A phenylalanine on a loop of the target lies against two helices of a 66-residue minibinder. Around it are aromatic side chains from the target's strands and a polar patch with neighboring asparagines. The target is the Activator of Hsp90 ATPase homologue 1/2-like C-terminal domain-containing protein, possibly just one domain of it.

Target sequence: MANQLTVNNSIEINAPASKVWDALTNPEKTKIYMFGCEALSNWEIGSELLWQANYEGQDLVFVKGHILNIEPNKKLIYSTFDPNSTIADIPENYLNVTYELADNNGKTILNVSQGDYATVADGQRRYCEALNNGEGWNPILVEIKKLVEEN

Starting binder: SQFERVVDPILDIYRRRSPDQPELYREAEREVRAAVRAGDRRRAKRLMIDYAYALGLSALVPLITH

Here is the predicted structure of the unmutated complex.
Amino acid sequence: MANQLTVNNSIEINAPASKVWDALTNPEKTKIYMFGCEALSNWEIGSELLWQANYEGQDLVFVKGHILNIEPNKKLIYSTFDPNSTIADIPENYLNVTYELADNNGKTILNVSQGDYATVADGQRRYCEALNNGEGWNPILVEIKKLVEEN
Amino acid sequence: SQFERVVDPILDIYRRRSPDQPELYREAEREVRAAVRAGDRRRAKRLMIDYAYALGLSALVPLITH
């Protein structure tokens, strides 16, 4: 599609895809690298996915969306929306995050894509924020790599 | 407000993860809370992103940029 705006990052992790997948979908693991936020879902197409942290006894949702596609140990696509924003909570304003895991000689390449910012309200601003001064997701991917390789 | 409640854990992360920069944390808290009191969520979020960088916490940005 012409005019697509996506954030894309990749990292090589010295572990099998199943361990990387566990870190992406196990709330006990997600809370370690996502600042206390658990990824909560039934992990079925159509089910809700919440990124939620408990803070001072309250469960606070930072991101919400739905599972759009899931292939265990291989691929996850989920929609995302900030429920605390001023942007209208309608399907047209949700972004997608895609995780793809590929084997590379006994290691895993984790690819992350987030977008398409060209199709959503405030897309240019949200894109510039998500570019993260050119780092995109890389700082969090480094934390995931550390977690997986140290356990 | 509901937005203010999700700001609190972010500011707490700044305090806990960058304890050697107390002046910068106090500035971040002051500026972010001022934007929240003004009802300016867009500015508050931009400040949170900018201060995450200044405090060496750019890994936090993917959580708050949706």
């Amino acid at each position: 599609m012409a005019n697509q705006l996506t954030v894309n990052n990749s990292i090589e992790i010295n572990a099998p895809a199943s361990k990387v997948w566990d870190a992406l979908t196990n709330p006990e693991k997600t809370k370690i690298y996502m600042f206390g936020c658990e990824a909560l879902s039934n992990w079925e197409i159509g089910s809700e996915l919440l990124w939620q942290a408990n803070y001072e006894g309250q469960d606070l949702v930072f991101v919400k969306g739905h599972i759009l596609n899931i292939e265990p140990n291989k691929k996850l696509i989920y929609s995302t929306f900030d429920p605390n924003s001023t942007i209208a909570d309608i399907p047209e304003n949700y972004l997608n995050v895609t995780y793809e895991l590929a084997d590379n000689n006994g290691k895993t390449i984790l690819n992350v894509s987030q977008g398409d910012y060209a199709t959503v309200a405030d897309g240019q601003r949200r894109y510039c924020e998500a570019l993260n001064n050119g780092e995109g997701w890389n700082p969090i991917l480094v934390e995931i790599k550390k977690l997986v390789e140290e356990n | 407000s509901q937005f203010e409640r999700v700001v609190d854990p972010i500011l707490d992360i700044y305090r806990r993860r960058s304890p050697d920069q107390p002046e910068l944390y106090r500035e971040a808290e002051r500026e972010v809370r001022a934007a929240v009191r003004a009802g300016d969520r867009r500015r508050a979020k931009r400040l949170m992103i900018d201060y995450a960088y200044a405090l060496g916490l750019s890994a936090l940005v993917p959580l708050i940029t949706h």

Every structure and effect here is computed, with outcomes judged from the predicted interface and none measured. Each mutant is built on, and compared with, the best design so far, called the template. All swaps are in the binder.

Tyr53, in helix 3, lies against the target's Asn132 and Asn133, hydrogen bonding to both backbones and the Asn132 side chain. What follows from Tyr53 to His?

The mutant ranks better and becomes the template. Histidine touches and hydrogen bonds to both asparagines. Its smaller ring, able to donate and accept hydrogen bonds, may suit these amides better.

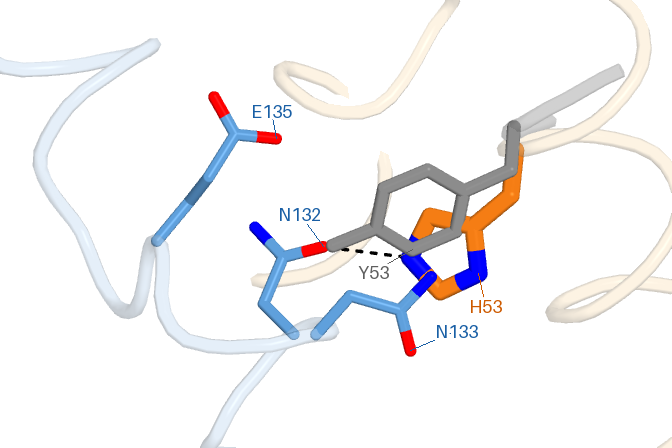
Tyr53 to His beside target Asn132, Asn133 and Glu135, with the old side chain gray, the new one orange and target residues blue. In every panel, a dashed line is a polar contact in that particular model; the discussion ignores those that don't recur across predictions.

Arg42 forms a salt bridge with target Asp122, Ser58 hydrogen bonds to target Asn132 and Glu135, and Val61 rests on that same asparagine. How do Arg42 to Leu, Ser58 to Pro and Val61 to Thr fare together?

They come out behind in the prediction. The salt bridge and the bond to Glu135 disappear, although Thr61 adds a hydrogen bond to Asn132. This mutant alone cannot show which swap is costly.

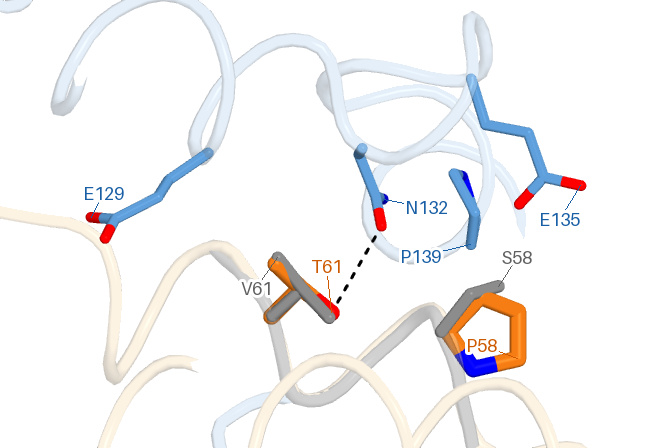
Ser58 to Pro and Val61 to Thr near target Glu129, Asn132, Glu135 and Pro139.

Asp12, in helix 1, leans on target Tyr55. What does Asp12 to Val do?

It ranks worse. Valine still touches the tyrosine, while the binder's distant Pro62 and His66 lose contacts. Valine's modest helix propensity could matter, but the local contacts offer no explanation.

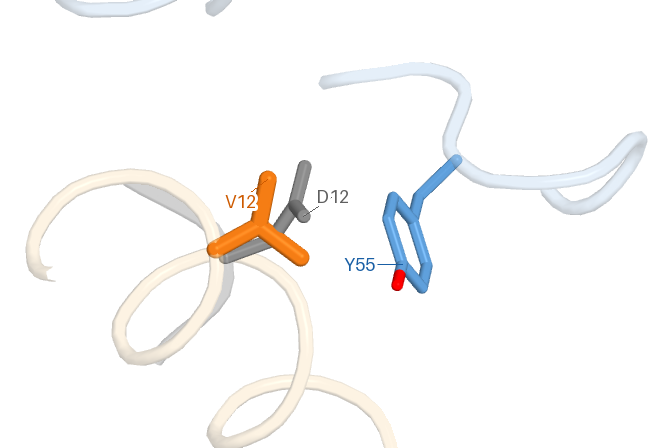
Asp12 to Val beside target Tyr55.

Glu23 and Leu55 have no lasting contact with the target, while His53 bonds to its asparagine pair. Where do Glu23 to Arg, His53 to Arg and Leu55 to Gln leave the design?

Far behind in the prediction. Arg53 keeps a hydrogen bond to Asn132 but none to Asn133, and the other two remain off the interface. A flexible arginine may fit poorly, or losing the leucine may unsettle the binder's fold.

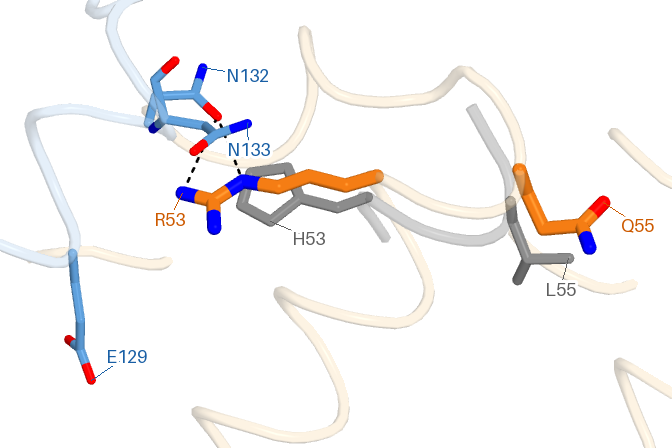
His53 to Arg and Leu55 to Gln near target Glu129, Asn132 and Asn133.

Ile10, in helix 1, sits against target Phe62. What is the effect of Ile10 to Lys?

The mutant ranks far worse. Lysine still reaches the ring, but contacts drop away at binder positions 5, 53 and 62. Putting a charge into a hydrophobic contact probably disturbs how the binder sits.

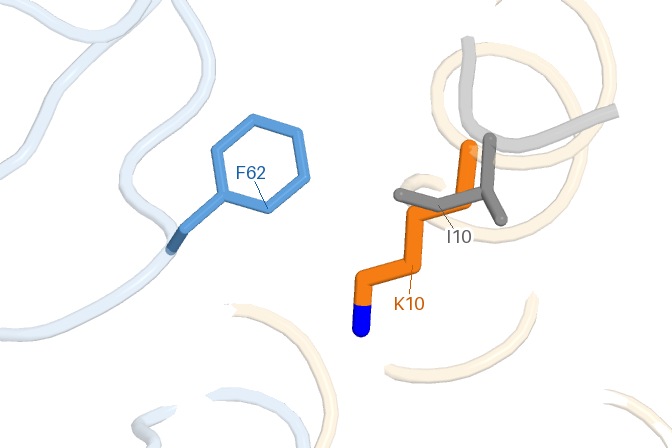
Ile10 to Lys beside target Phe62.

Phe3 grazes target Asn84, Pro9 nestles among target Tyr55, Leu60 and Phe62, and Arg41 touches target Thr86. How does a mutant with Phe3 to Tyr, Pro9 to His and Arg41 to Lys compare?

It comes out ahead in the prediction, and all three swaps enter the template. Tyr3 settles against Asn84, Lys41 bonds to that residue's backbone, and His9 bonds to the backbone of target Phe35. The binder's Arg5 also gains a salt bridge with target Glu56. Removing a proline may relax helix 1, though no swap can be credited separately.

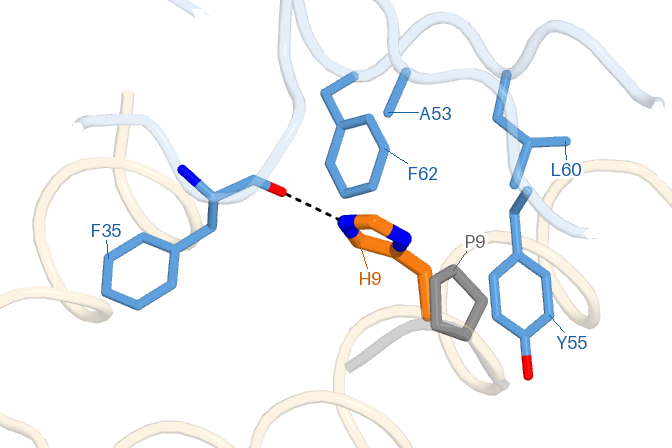
Pro9 to His among target Phe35, Ala53, Tyr55, Leu60 and Phe62.

Arg42 pairs with target Asp122, and Leu63 lies against target Met34, Cys37 and Phe62. The terminal His66 touches a pocket that includes target Trp51, Tyr78, Thr80 and Trp137. What comes of Arg42 to Ser, Leu63 to Tyr and His66 to Val?

This combination ranks far worse. Ser42 loses hold of the target, and Val66 makes no hydrogen bonds. Tyr63 keeps the leucine's neighbors but may crowd them. Any of these could contribute.

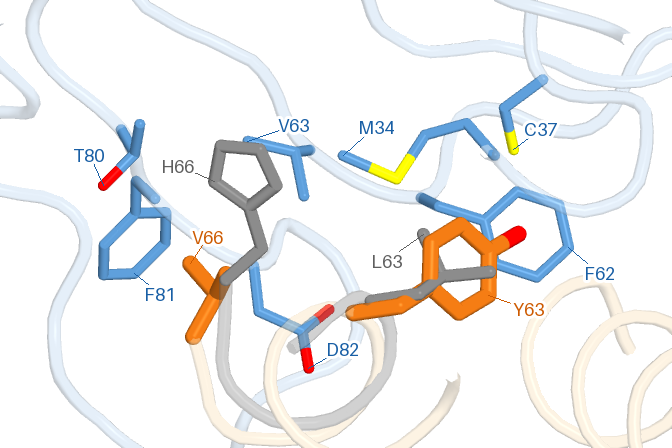
Leu63 to Tyr and His66 to Val near target Met34, Cys37, Phe62, Val63 and Thr80.

Besides pairing with target Asp122, Arg42 lies close to the like charge of target Arg125. What does Arg42 to Leu do alone?

The ranking is essentially unchanged, so arginine stays. Leucine only brushes target Thr86 and Arg125. Losing an attraction and a repulsion together may roughly cancel out.

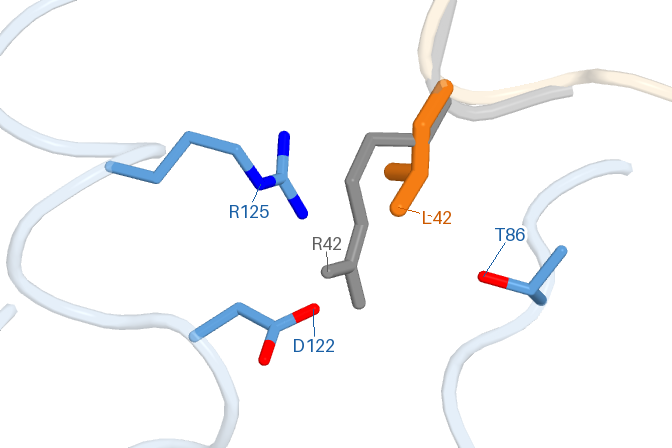
Arg42 to Leu near target Thr86, Asp122 and Arg125.

Gln2 touches target Leu60 and hydrogen bonds to target Asn84 and the Val61 backbone, while Glu4 and Glu23 have no regular partner on the target. What about Gln2 to Asn, Glu4 to Arg and Glu23 to Arg?

The mutant comes out about level, and the template stands. Asn2 preserves the hydrogen bonds and neither arginine engages the target, which probably explains the tolerance. It also makes Glu23 to Arg an unlikely cause of the earlier drop.

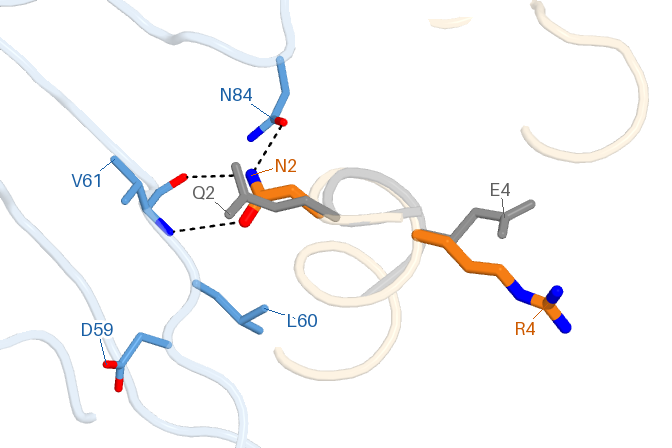
Gln2 to Asn and Glu4 to Arg near target Asp59, Leu60, Val61 and Asn84.

In its pocket, His66 hydrogen bonds to target Tyr78 and the Thr80 backbone. How does His66 to Gln rank?

About the same, and it is not adopted. Glutamine gives up the aromatic neighbors but bonds to target Thr80, Gln114 and Arg126. One set of polar contacts apparently substitutes for another.

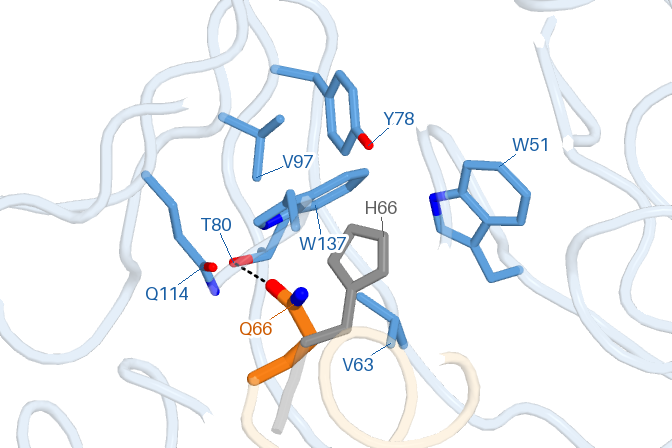
His66 to Gln among target Trp51, Val63, Tyr78, Thr80, Gln114 and Trp137.

Tyr3 rests on target Asn84, Arg5 engages target Tyr55, Glu56, Gln58 and Leu60, and Ile49 lies against target Glu129. What happens with Tyr3 to Asn, Arg5 to Asn and Ile49 to Arg?

The design falls far behind in the prediction. Arg49 gains a salt bridge with Glu129, but Asn3 hardly reaches Asn84, and Asn5 loses Tyr55 and Glu56. The shorter side chains may loosen helix 1 more than the new charge pair can offset.

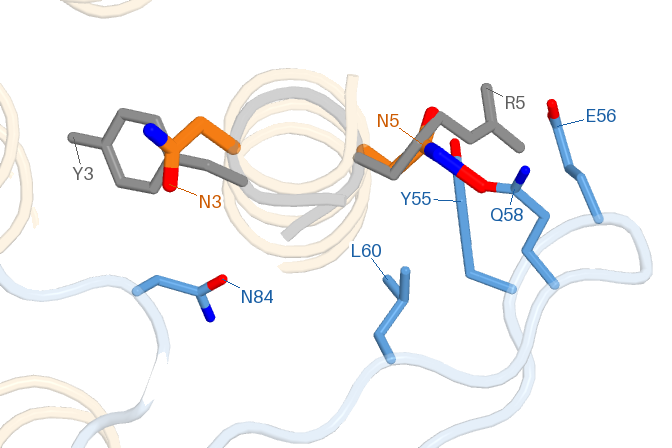
Tyr3 to Asn and Arg5 to Asn near target Tyr55, Glu56, Gln58, Leu60 and Asn84.

Val6 touches target Leu60 and Phe62, Lys41 bonds to the backbone of target Asn84, and Ala59 meets target Phe35 and Pro139. How do Val6 to Thr, Lys41 to Leu and Ala59 to Phe perform?

Together they rank worse. Thr6 brings a hydroxyl to a hydrophobic spot, Leu41 loses the hydrogen bond, and Phe59 extends to target Glu143. Polarity, the lost bond and added bulk are all plausible causes.

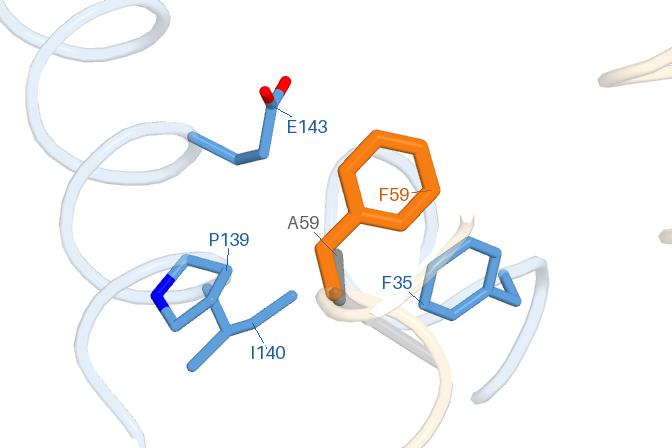
Ala59 to Phe beside target Phe35, Pro139, Ile140 and Glu143.

Ser58, in helix 4, bonds to target Asn132 through its backbone and also to target Glu135. What does Ser58 to Pro do by itself?

It makes little difference, and serine remains. Proline keeps the backbone bond and trades Glu135 for contact with target Pro139. Since Arg42 to Leu is also neutral alone, their earlier joint setback may reflect Val61 to Thr or the combination, though the template has since changed.

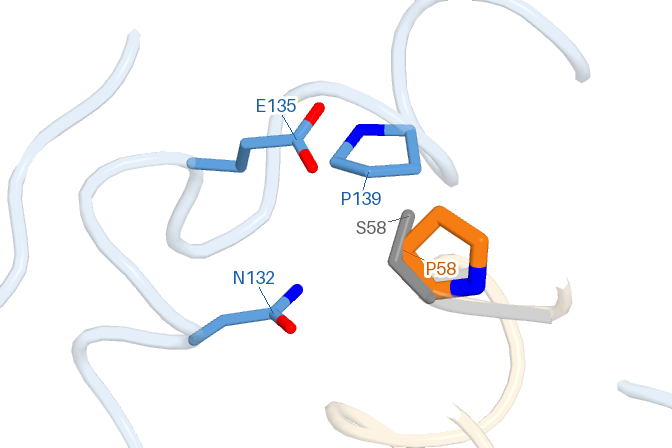
Ser58 to Pro near target Asn132, Glu135 and Pro139.

Ile13 touches target Phe35, Pro62 sits against target Trp137 and Ile140, and His66 occupies the pocket by target Thr80. What results from Ile13 to Val, Pro62 to Val and His66 to Gln?

The mutant ranks better and takes over as the template. Both valines keep their predecessors' partners, and Gln66 bonds to target Gln114. The binder's Ala59 gains contact with Ile140 and its Leu63 with Phe35, while His53 retains only its bond to target Asn132. As the glutamine was neutral alone, one or both valines probably contribute, perhaps by reseating helix 4.

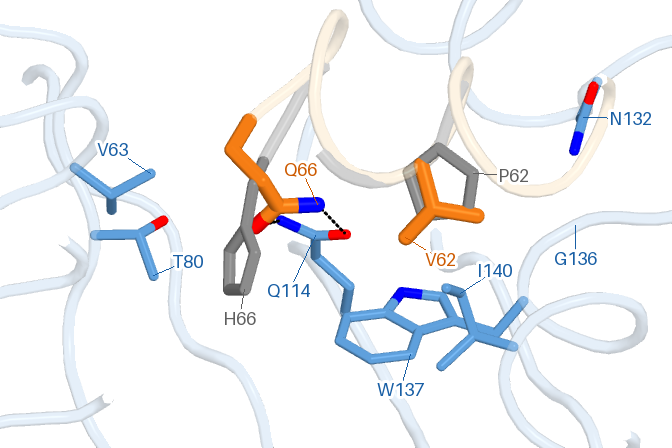
Pro62 to Val and His66 to Gln near target Val63, Thr80, Gln114, Trp137 and Ile140.

His9 bonds to the backbone of target Phe35 and touches target Tyr55 and Phe62. What does His9 to Ala change?

Hardly anything in the ranking, so histidine is kept. Alanine touches only Tyr55. The histidine's extra contacts therefore seem dispensable, and if this position helped earlier, removing proline is the likelier reason.

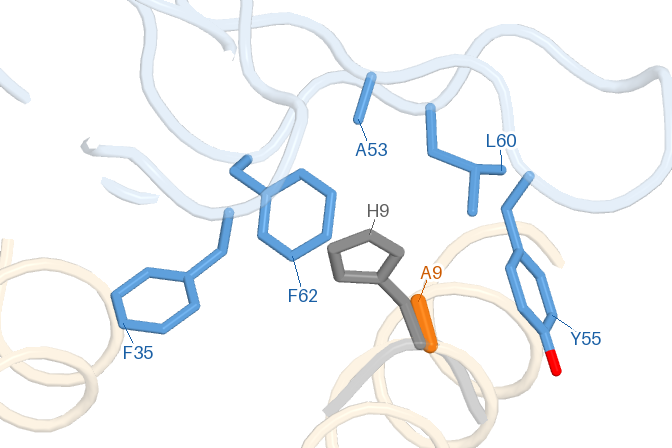
His9 to Ala among target Phe35, Ala53, Tyr55, Leu60 and Phe62.

Ser58 bonds to target Asn132 and Glu135, the binder's Leu60 lies on target Phe35, and Gln66 bonds to target Gln114. Where do Ser58 to Trp, Leu60 to Gln and Gln66 to Ala land?

They rank far worse. The hydrogen bonds at positions 58 and 66 vanish, and Gln60 scarcely meets Phe35, which also loses the binder's Arg17 and Ala59. Disturbed packing around that ring is a plausible part of the cost.

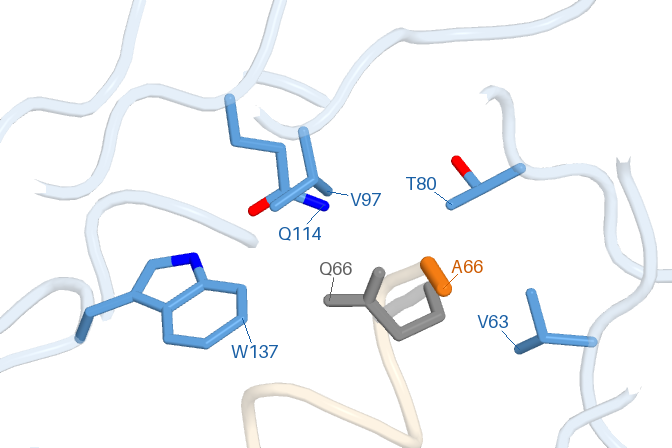
Gln66 to Ala near target Val63, Thr80, Val97, Gln114 and Trp137.

Val13 touches target Phe35, while His53 and the Ser58 backbone both bond to target Asn132. How do Val13 to Tyr, His53 to Phe and Ser58 to Arg compare?

The prediction puts them far behind. Tyr13 still meets Phe35 and Arg58 forms a salt bridge with target Glu135, but neither Phe53 nor Arg58 hydrogen bonds to Asn132. That loss may matter, as may the tyrosine's bulk.

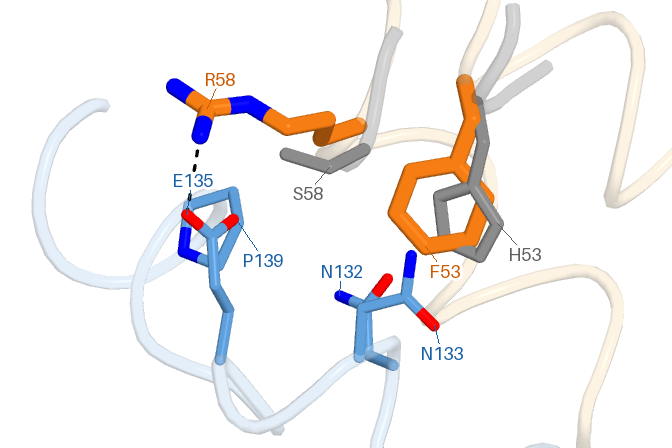
His53 to Phe and Ser58 to Arg near target Asn132, Asn133, Glu135 and Pro139.

Thr65, in helix 4, leans on target Glu129. What does Thr65 to Ile bring?

The two designs rank about even, and threonine stays. Isoleucine keeps Glu129 and adds target Ala130, suggesting that either branched side chain serves here.

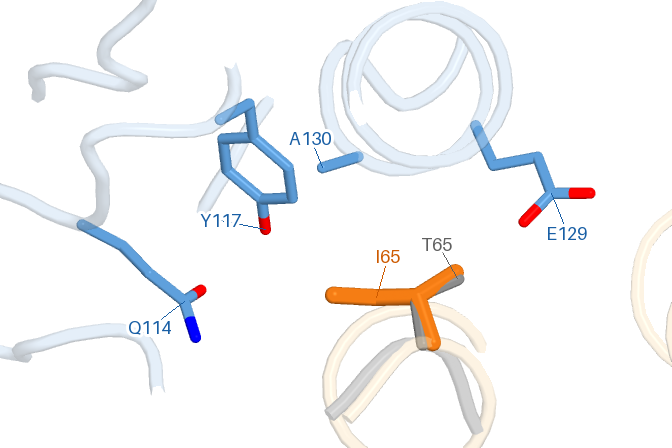
Thr65 to Ile near target Gln114, Tyr117, Glu129 and Ala130.

The best design overall carries Phe3 to Tyr, Pro9 to His, Ile13 to Val, Arg41 to Lys, Tyr53 to His, Pro62 to Val and His66 to Gln. It ranks far better than the start, and its interface is predicted with confidence.

Final binder: SQYERVVDHILDVYRRRSPDQPELYREAEREVRAAVRAGDKRRAKRLMIDYAHALGLSALVVLITQ

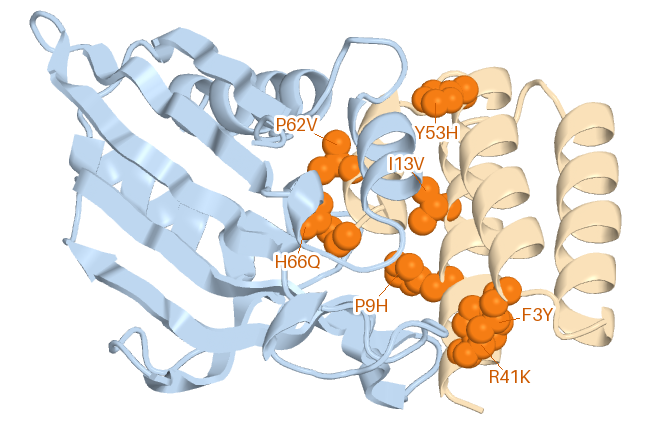
The whole final complex, with the target pale blue, the binder pale orange and side chains that differ from the start as orange spheres.

The predictions favor small to medium nonpolar side chains at binder positions 6, 10, 13, 59, 60, 62 and 63, covering the target's Phe35, Phe62, Trp137 and Ile140. The clearest thing to avoid is lysine at position 10. Aromatic rings at 13, 59 or 63 and polar residues at 6 or 60 also accompany losses, though only in combined swaps.

Around this core, the predictions favor hydrogen bonds to target Asn132, from histidine at binder position 53 and from the backbone at 58, where serine or proline serves. They prefer aspartate to valine at 12 and, less certainly, support Tyr3, Arg5, Lys41 and a polar histidine or glutamine at 66. Binder positions 9, 42 and 65 show some freedom. Added salt bridges to target Glu129 or Glu135 do not rescue mutants that give up other contacts, so the predictions favor keeping the hydrophobic core and the bonds to Asn132 intact first.